# Changes to a minibinder against a BclA C-terminal domain

Target, a BclA C-terminal domain-containing protein from Oscillospiraceae: MEFDRNALSYGTDISHTAGSSDFTINQPGVYSVQFHGVLSPADSDSFPANIVTSLESDGSIVPGASVPYNFQSAGDSTPQSFSVPLVVSKAPTTLQVVPTGSGYQASAIALDITRLGDIPT

Starting 66-residue minibinder: GFLVVVGKNTKGIDEKFANAVAADGYLYVTIFEFDRDDNFRVRQFRYPLSDLKAKPELVQSVYERN

Predicted structure:
Amino acid sequence: MEFDRNALSYGTDISHTAGSSDFTINQPGVYSVQFHGVLSPADSDSFPANIVTSLESDGSIVPGASVPYNFQSAGDSTPQSFSVPLVVSKAPTTLQVVPTGSGYQASAIALDITRLGDIPT
Amino acid sequence: GFLVVVGKNTKGIDEKFANAVAADGYLYVTIFEFDRDDNFRVRQFRYPLSDLKAKPELVQSVYERN
Repeated sequence: MEFDRNALSYGTDISHTAGSSDFTINQPGVYSVQFHGVLSPADSDSFPANIVTSLESDGSIVPGASVPYNFQSAGDSTPQSFSVPLVVSKAPTTLQVVPTGSGYQASAIALDITRLGDIPT
Repeated sequence: GFLVVVGKNTKGIDEKFANAVAADGYLYVTIFEFDRDDNFRVRQFRYPLSDLKAKPELVQSVYERN
């Protein structure tokens, strides 16, 4: 999933190039990761069409950060969101929002990443 | 640090939502507003956790017109 505008930022713990699917975490720590968006079917799909939207950290699905949906018709749409804490134990780590299954169209998508602090010892 | 990004535009829709996170002694509240003309506004406010009745501070905002 590609995000084309860097709306708000502070510091250098997190970097992203506009239009990329990749988010680079540059400092180990505990992070809050929040996603919201509205998904609809791609054109010319067969229904029902299953999609699962997940947060991935270096290609591994983050537990609790997956939202499944079954599109029922071409006019269907679904609001999707997840909010998870994430321990990032090494830098760099790459985060992505990855839809799997059917094709999709996205509207009003946002990803909001905040470093909460150091990993507890 | 923090990063808030918004997505690749498809057709514009009316959509409004908010996120909240507690960090560094503050409650951060970020408000997202999208409209059918593909305009958006993102505003981030913070409240001191010691006094949630205080007037929030506007930390950052962005508005983009299509």

At the site, the binder's first strand lay between two target strands, hydrogen-bonding to the backbone of target D4–Y10 on one side and I109–R115 on the other. The following binder loop reached target Q105–A108, while later strands covered target Q34, H36, V38 and R5–L8. All structures and binding outcomes here were computed, not measured.

## 1. F2→Y + V62→Y

Binder F2 packed against target L8, S9, Y10 and T114, and binder V62 against target A7. The changes were predicted to boost affinity, and the variant became the running best. Y2 kept the same contacts, while the larger Y62 also reached target R5. That added packing may have helped, though neither change was tested alone.

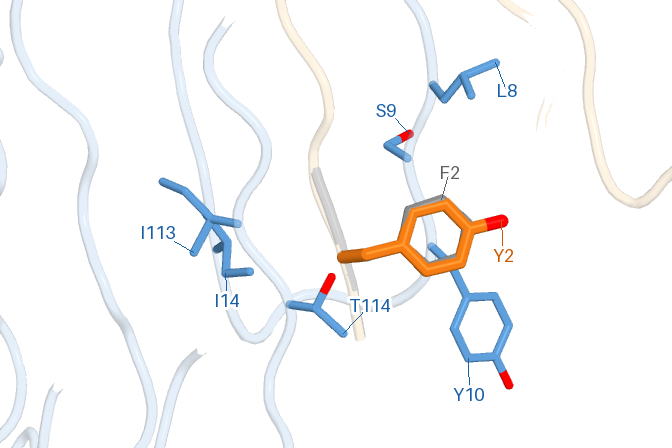
F2→Y near target L8, Y10 and T114, with the old side chain gray, the new one orange and target residues blue. Each close-up shows one of several predicted models, with close polar atoms joined by dashes; a bond that most other predictions lack is treated as absent in the text.

## 2. V5→A + V6→L + K11→L + F40→Y

Binder V5 lay among target F3, N6, H16, F23 and L111. Binder V6 touched target R5 and A110, K11 touched target S40 and S107, and F40 touched target R5. The model expected binding to fall. L6 added target A7 and L11 traded target S40 for V38, but A5 packed only against target F3 and F23, a loss the other changes perhaps failed to offset.

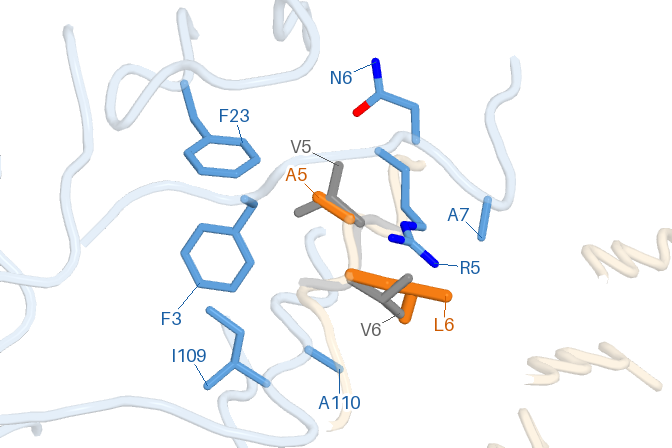
V5→A + V6→L near target F3, R5 and F23.

## 3. G1→D + Y2→F + I13→V + Y62→V

Binder G1 hydrogen-bonded to target D13 and R115, and I13 packed against target V38 and S107; the other changes reversed variant 1. Predicted affinity was lower. D1 made new hydrogen bonds but brought its negative charge near target D13, while V13 lost target V38 and V62 lost target R5. Repulsion and thinner packing were both plausible causes.

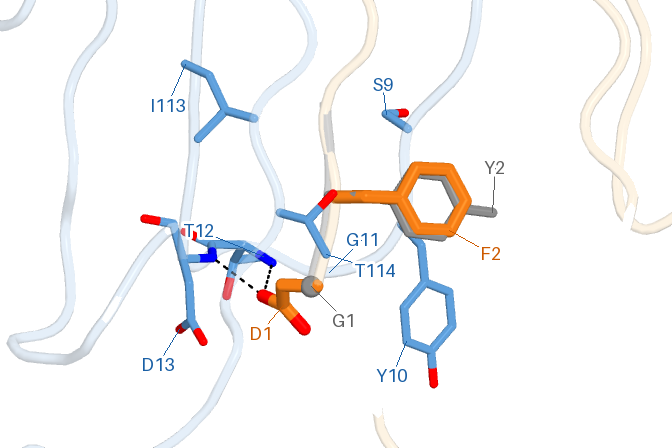
G1→D + Y2→F near target Y10, D13 and T114.

## 4. V5→A + G7→Y

Binder V5 packed around target F3 and F23, and G7 made only a backbone bond to target I109. With these changes, the binder was predicted to bind less strongly. Y7 packed against target D4, A106 and I109, but A5 again shed contacts and binder K11 lost its bond to target S107, suggesting a disturbed loop.

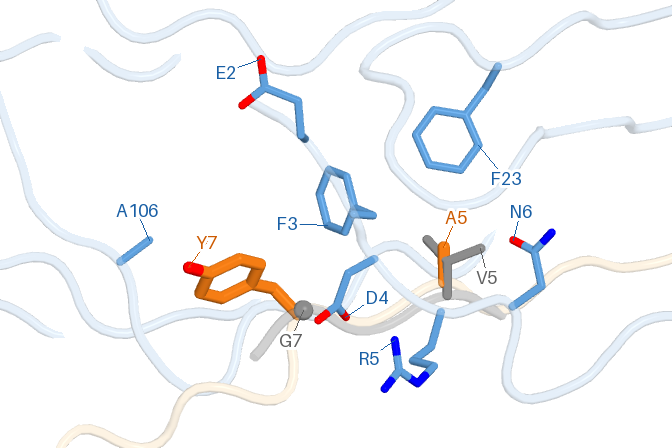
V5→A + G7→Y near target F3, D4 and A106.

## 5. V5→A + V6→L

Binder V5 faced target F3 and F23, while V6 faced target R5 and A110. The pair was predicted to compromise affinity. L6 gained target A7, but A5 made fewer contacts and binder E15 lost its hydrogen bond to target H36. Leucine apparently could not compensate in this setting.

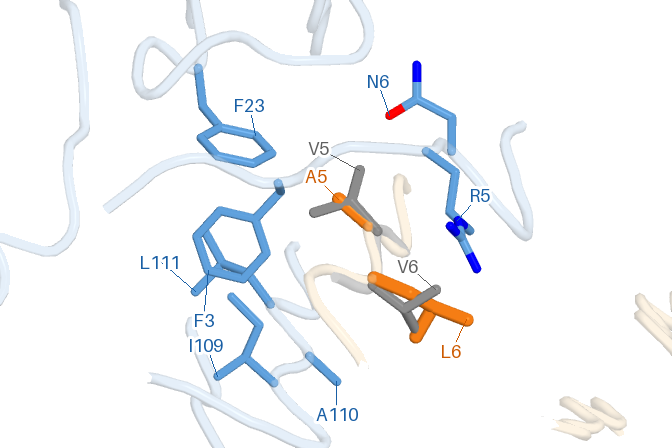
V5→A + V6→L near target R5, F23 and A110.

## 6. Y2→W + F40→M

Binder Y2 packed against target L8–Y10 and T114, and F40 against target R5. The model expected binding to hold about level, and the running best was retained. W2 kept all but target L8, and M40 still touched target R5, suggesting that both positions accepted other large, nonpolar side chains.

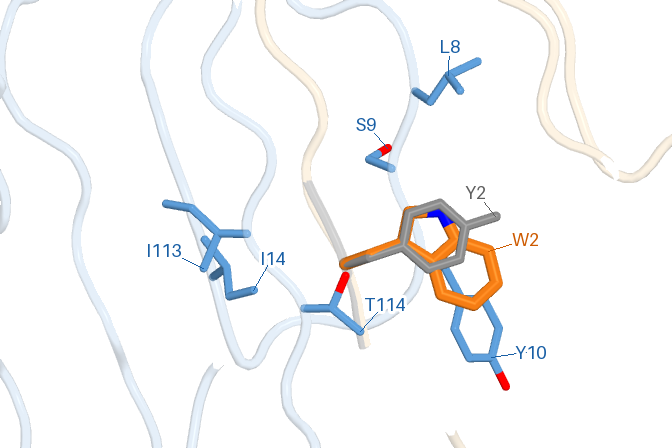
Y2→W near target S9, Y10 and T114.

## 7. G7→Y + K8→G

Binder G7 bonded to target I109, and K8 both packed against and bonded to target D4. Computed affinity went down. Y7 touched target D4 and I109, but G8 had no stable contact, and binder bonds to target A106, S107 and H36 disappeared. The flexible glycine may have loosened the loop.

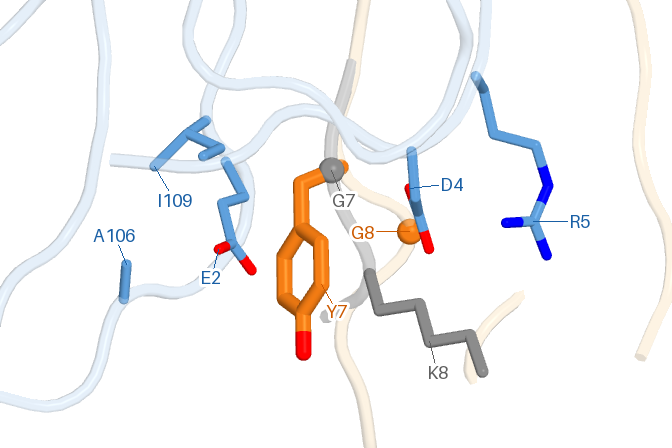
G7→Y + K8→G near target D4 and I109.

## 8. G7→F + A23→Q + F34→M + F40→D

Binder G7 bonded to target I109, A23 grazed target T114 and R115, F34 packed against target A108, and F40 against target R5. So changed, the binder was predicted to bind far less strongly. No reliable complex emerged, so contacts could not explain the result. Replacing two phenylalanines might have weakened the binder's own sheet.

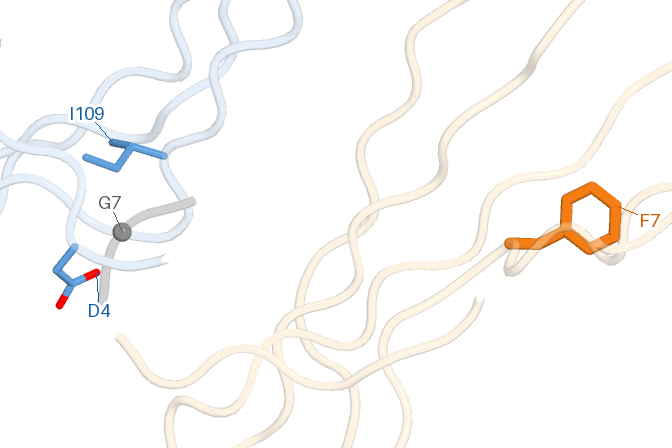
G7→F near target D4 and I109, overlaid on the earlier design's pose.

## 9. L3→V + I13→L

Binder L3 packed against target I14, H16 and F23, and binder I13 against target V38 and S107. The changes reduced predicted affinity. V3 packed only against target I14, and L13 only against target V38. Valine was probably too short to span the patch that leucine had covered.

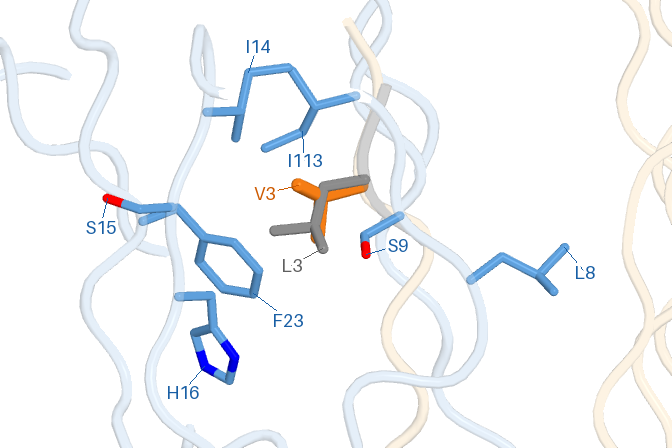
L3→V near target I14, H16 and F23.

## 10. V5→A + V6→L + G7→Y + T10→D

Binder V5, V6 and G7 bonded to the backbones of target L111, D4/R5 and I109, respectively, and T10 to that of target A106. The model expected binding to rise, and this variant became the running best.

A5 still made fewer contacts, but L6 reached target A7, and Y7 packed against target M1, E2, A106 and I109. D10 touched target Q105 and added a backbone bond to target A106, while binder N9 engaged target S107 and A108. A better-seated loop may have outweighed the loss at position 5. T10→D was the only previously untried change, but the other three had never been tested as a trio, so it could not be credited alone.

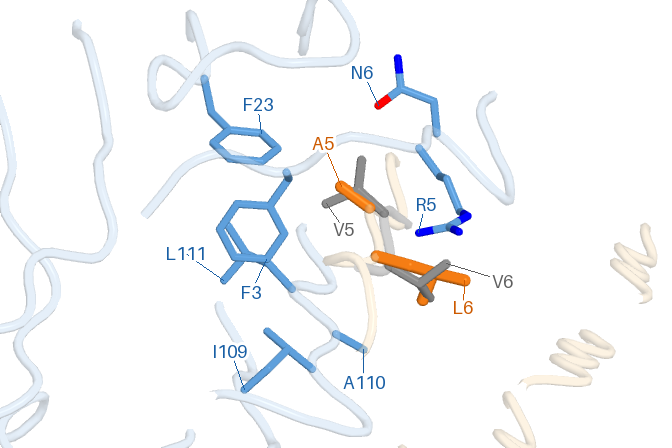
V5→A + V6→L near target F3, R5 and A110.

## 11. L3→V + V4→K

Binder L3 covered target I14–H16 and F23, and V4 packed against target L8 and D112. Predicted affinity dropped sharply, and the model found no dependable binding arrangement. Although lysine could in principle pair with target D112, adding charge and trimming nonpolar surface may have unseated the central strand.

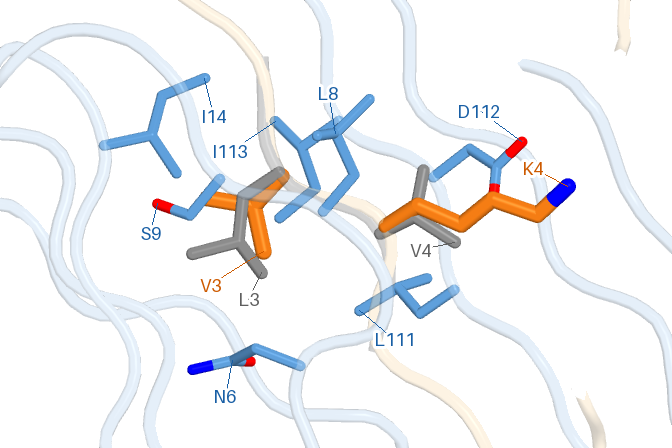
L3→V + V4→K near target L8, I14 and D112.

## 12. D10→W + E64→Q

Binder D10 touched target Q105 and bonded to target A106, while E64 formed a salt bridge with target R5. The resulting binder was expected to bind much less strongly. W10 only brushed target A106 and S107, and neutral Q64 hardly reached target R5. Losing both polar anchors was the likely cause.

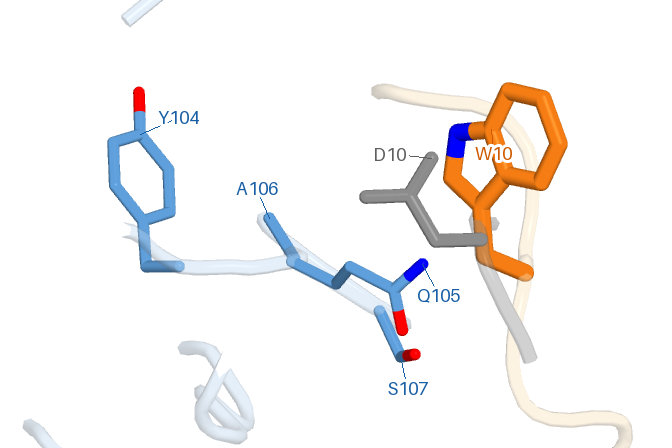
D10→W near target Q105, A106 and S107.

## 13. A20→I + Y62→E

Binder A20 lightly touched target Q34, and Y62 packed against target A7. The changes were predicted to weaken affinity. I20 gained nothing, and E62 formed a salt bridge with target R5 while binder E64 lost its packing there. The two glutamates may have competed for one arginine.

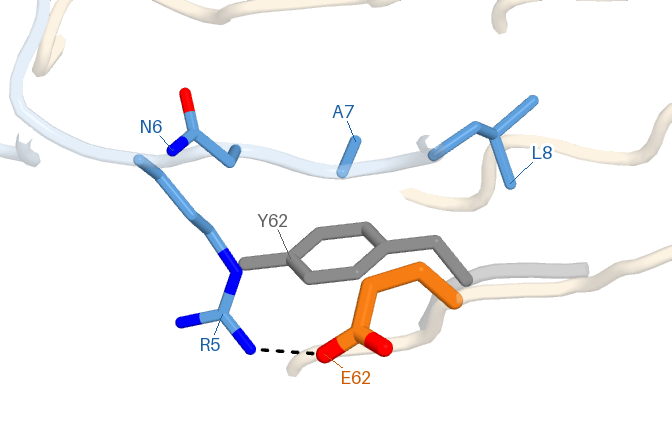
Y62→E near target R5 and A7.

## 14. A5→H + Q60→I

Binder A5 packed against target F3 and F23, and Q60 touched target L8 and bonded to target S9. The model expected binding to fall steeply and could not place the binder with confidence. Histidine may have been too bulky and polar for a space that had held valine or alanine, and isoleucine could not make glutamine's side-chain hydrogen bonds.

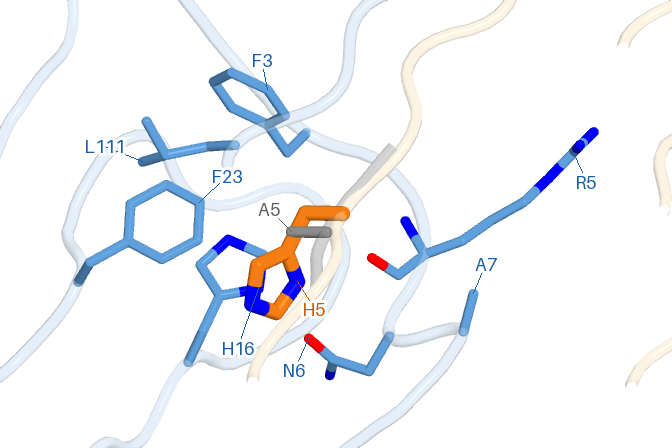
A5→H near target F3, F23 and L111.

## 15. F40→Y + Q44→M

Binder F40 packed against target R5, and Q44 against target L8. Computed affinity went up, making this the running best. Y40 only skimmed target R5, but binder K8 and N66 gained contacts with that arginine. M44 stayed on target L8, where a nonpolar side chain plausibly suited leucine better, although the two changes were not separated.

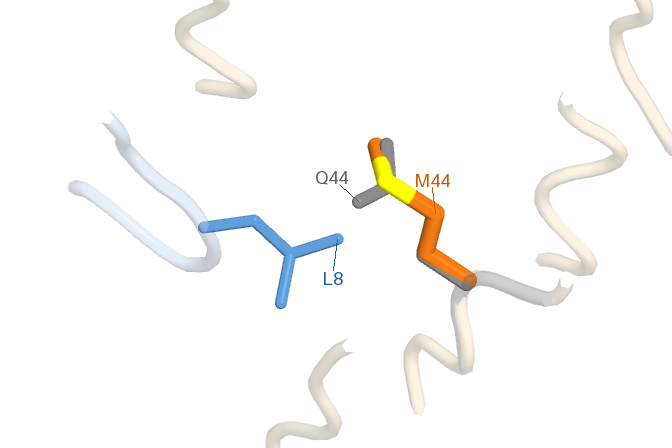
Q44→M beside target L8.

## 16. L6→I + K11→M

Binder L6 packed against target R5, A7 and A110, and K11 hydrogen-bonded to target S40 and S107. With these changes, the binder was predicted to bind far more weakly. I6 kept the same partners, whereas M11 lost the bond to target S40 and binder N9 lost its bond to target A108. The loop may have shifted, but these modest differences did not fully explain so large a drop.

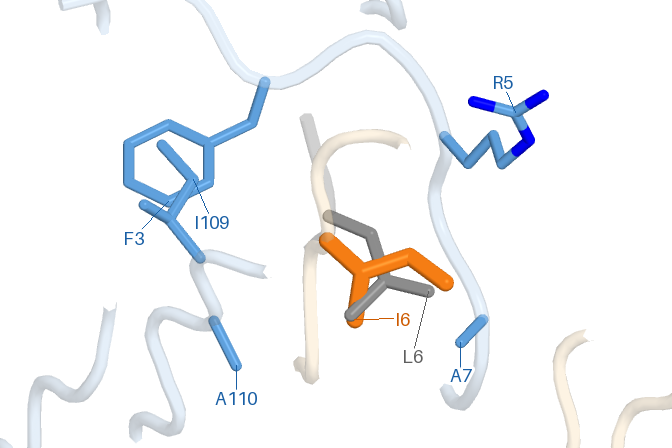
L6→I near target R5, A7 and A110.

## 17. Y2→N + L6→Y

Binder Y2 covered target L8–Y10 and T114, and L6 lay against target R5, A7 and A110. The pair was predicted to compromise affinity severely. Y6 retained leucine's partners, but N2 kept only its backbone bond to target Y10. Losing the aromatic ring probably mattered, though crowding by Y6 could not be excluded.

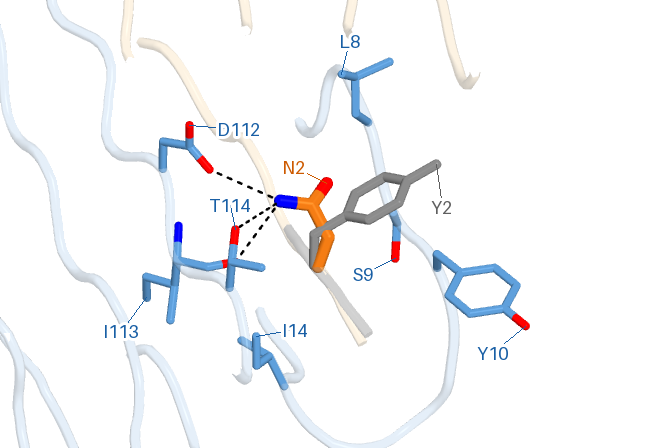
Y2→N near target L8, Y10 and T114.

## 18. F17→L + F32→R

Binder F17 packed against target H36 and A110, and F32 against target A110 and D112. The model expected binding to fall sharply and gave no trustworthy complex. The two rings had probably formed a nonpolar cover over target A110 that a smaller leucine and a charged arginine could not reproduce.

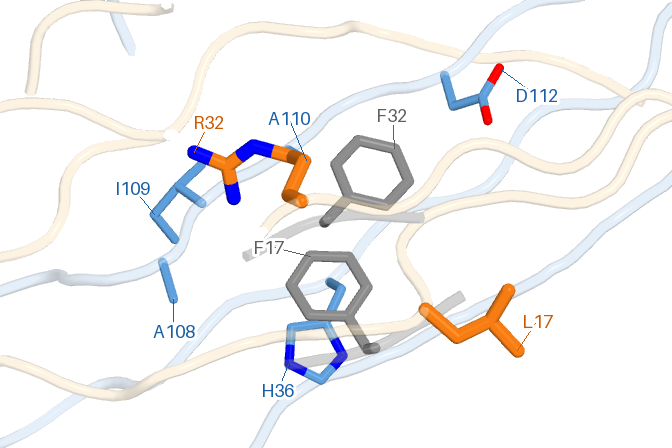
F17→L + F32→R near target H36, A110 and D112, overlaid on the earlier design's pose.

## 19. G1→L + N19→E

Binder G1 bonded to target D13 and R115, while N19 touched target Q34 and hydrogen-bonded to target D112. Predicted affinity was far lower, with no well-defined bound position. E19 could have been repelled by target D112, and L1 may have crowded the start of the strand.

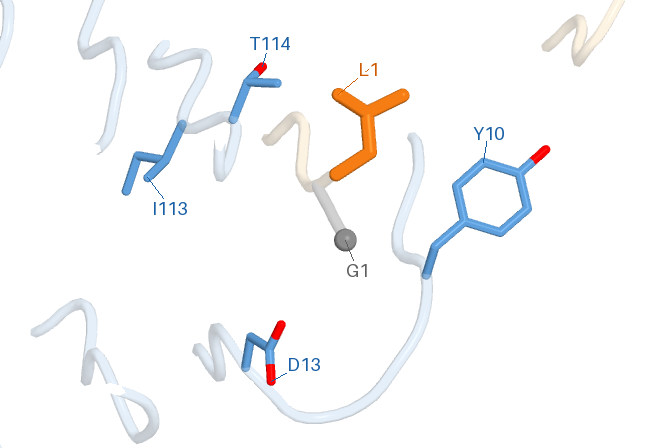
G1→L near target Y10, D13 and T114.

## The best design and what the target favors

Variant 15 was best overall, with a confidently modelled interface and far stronger predicted binding than the start. It carried F2→Y + V5→A + V6→L + G7→Y + T10→D + F40→Y + Q44→M + V62→Y.

Final sequence: GYLVALYKNDKGIDEKFANAVAADGYLYVTIFEFDRDDNYRVRMFRYPLSDLKAKPELVQSYYERN

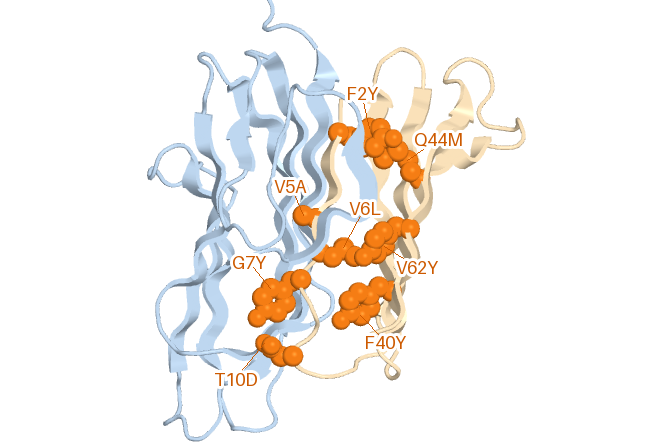
The final complex, with the target pale blue, the binder pale orange and side chains that differ from the start as orange spheres.

Because changes always came in groups, preferences at single positions remained inferences. The predictions favored a first binder strand paired with the target backbone on both sides, with glycine at 1, an aromatic ring at 2, leucine at 3 reaching target F23, and valine at 4. A5, L6 and Y7 were favored only as a set with D10, which anchored the loop at target A106 between the contacts of binder K8 and K11.

Across the binder's sheet, the predictions favored F17 and F32 over target A110, M44 against target L8, and tyrosines at 40 and 62. Polar residues fitted where they had specific partners: binder E15 with target H36, N19 with target D112, and E64 with target R5. They argued against shrinking binder positions 2 or 3, placing charged or bulky polar groups at 4 or 5, removing the loop's hydrogen bonds, setting acids beside target D13 or D112, and adding a second glutamate at target R5.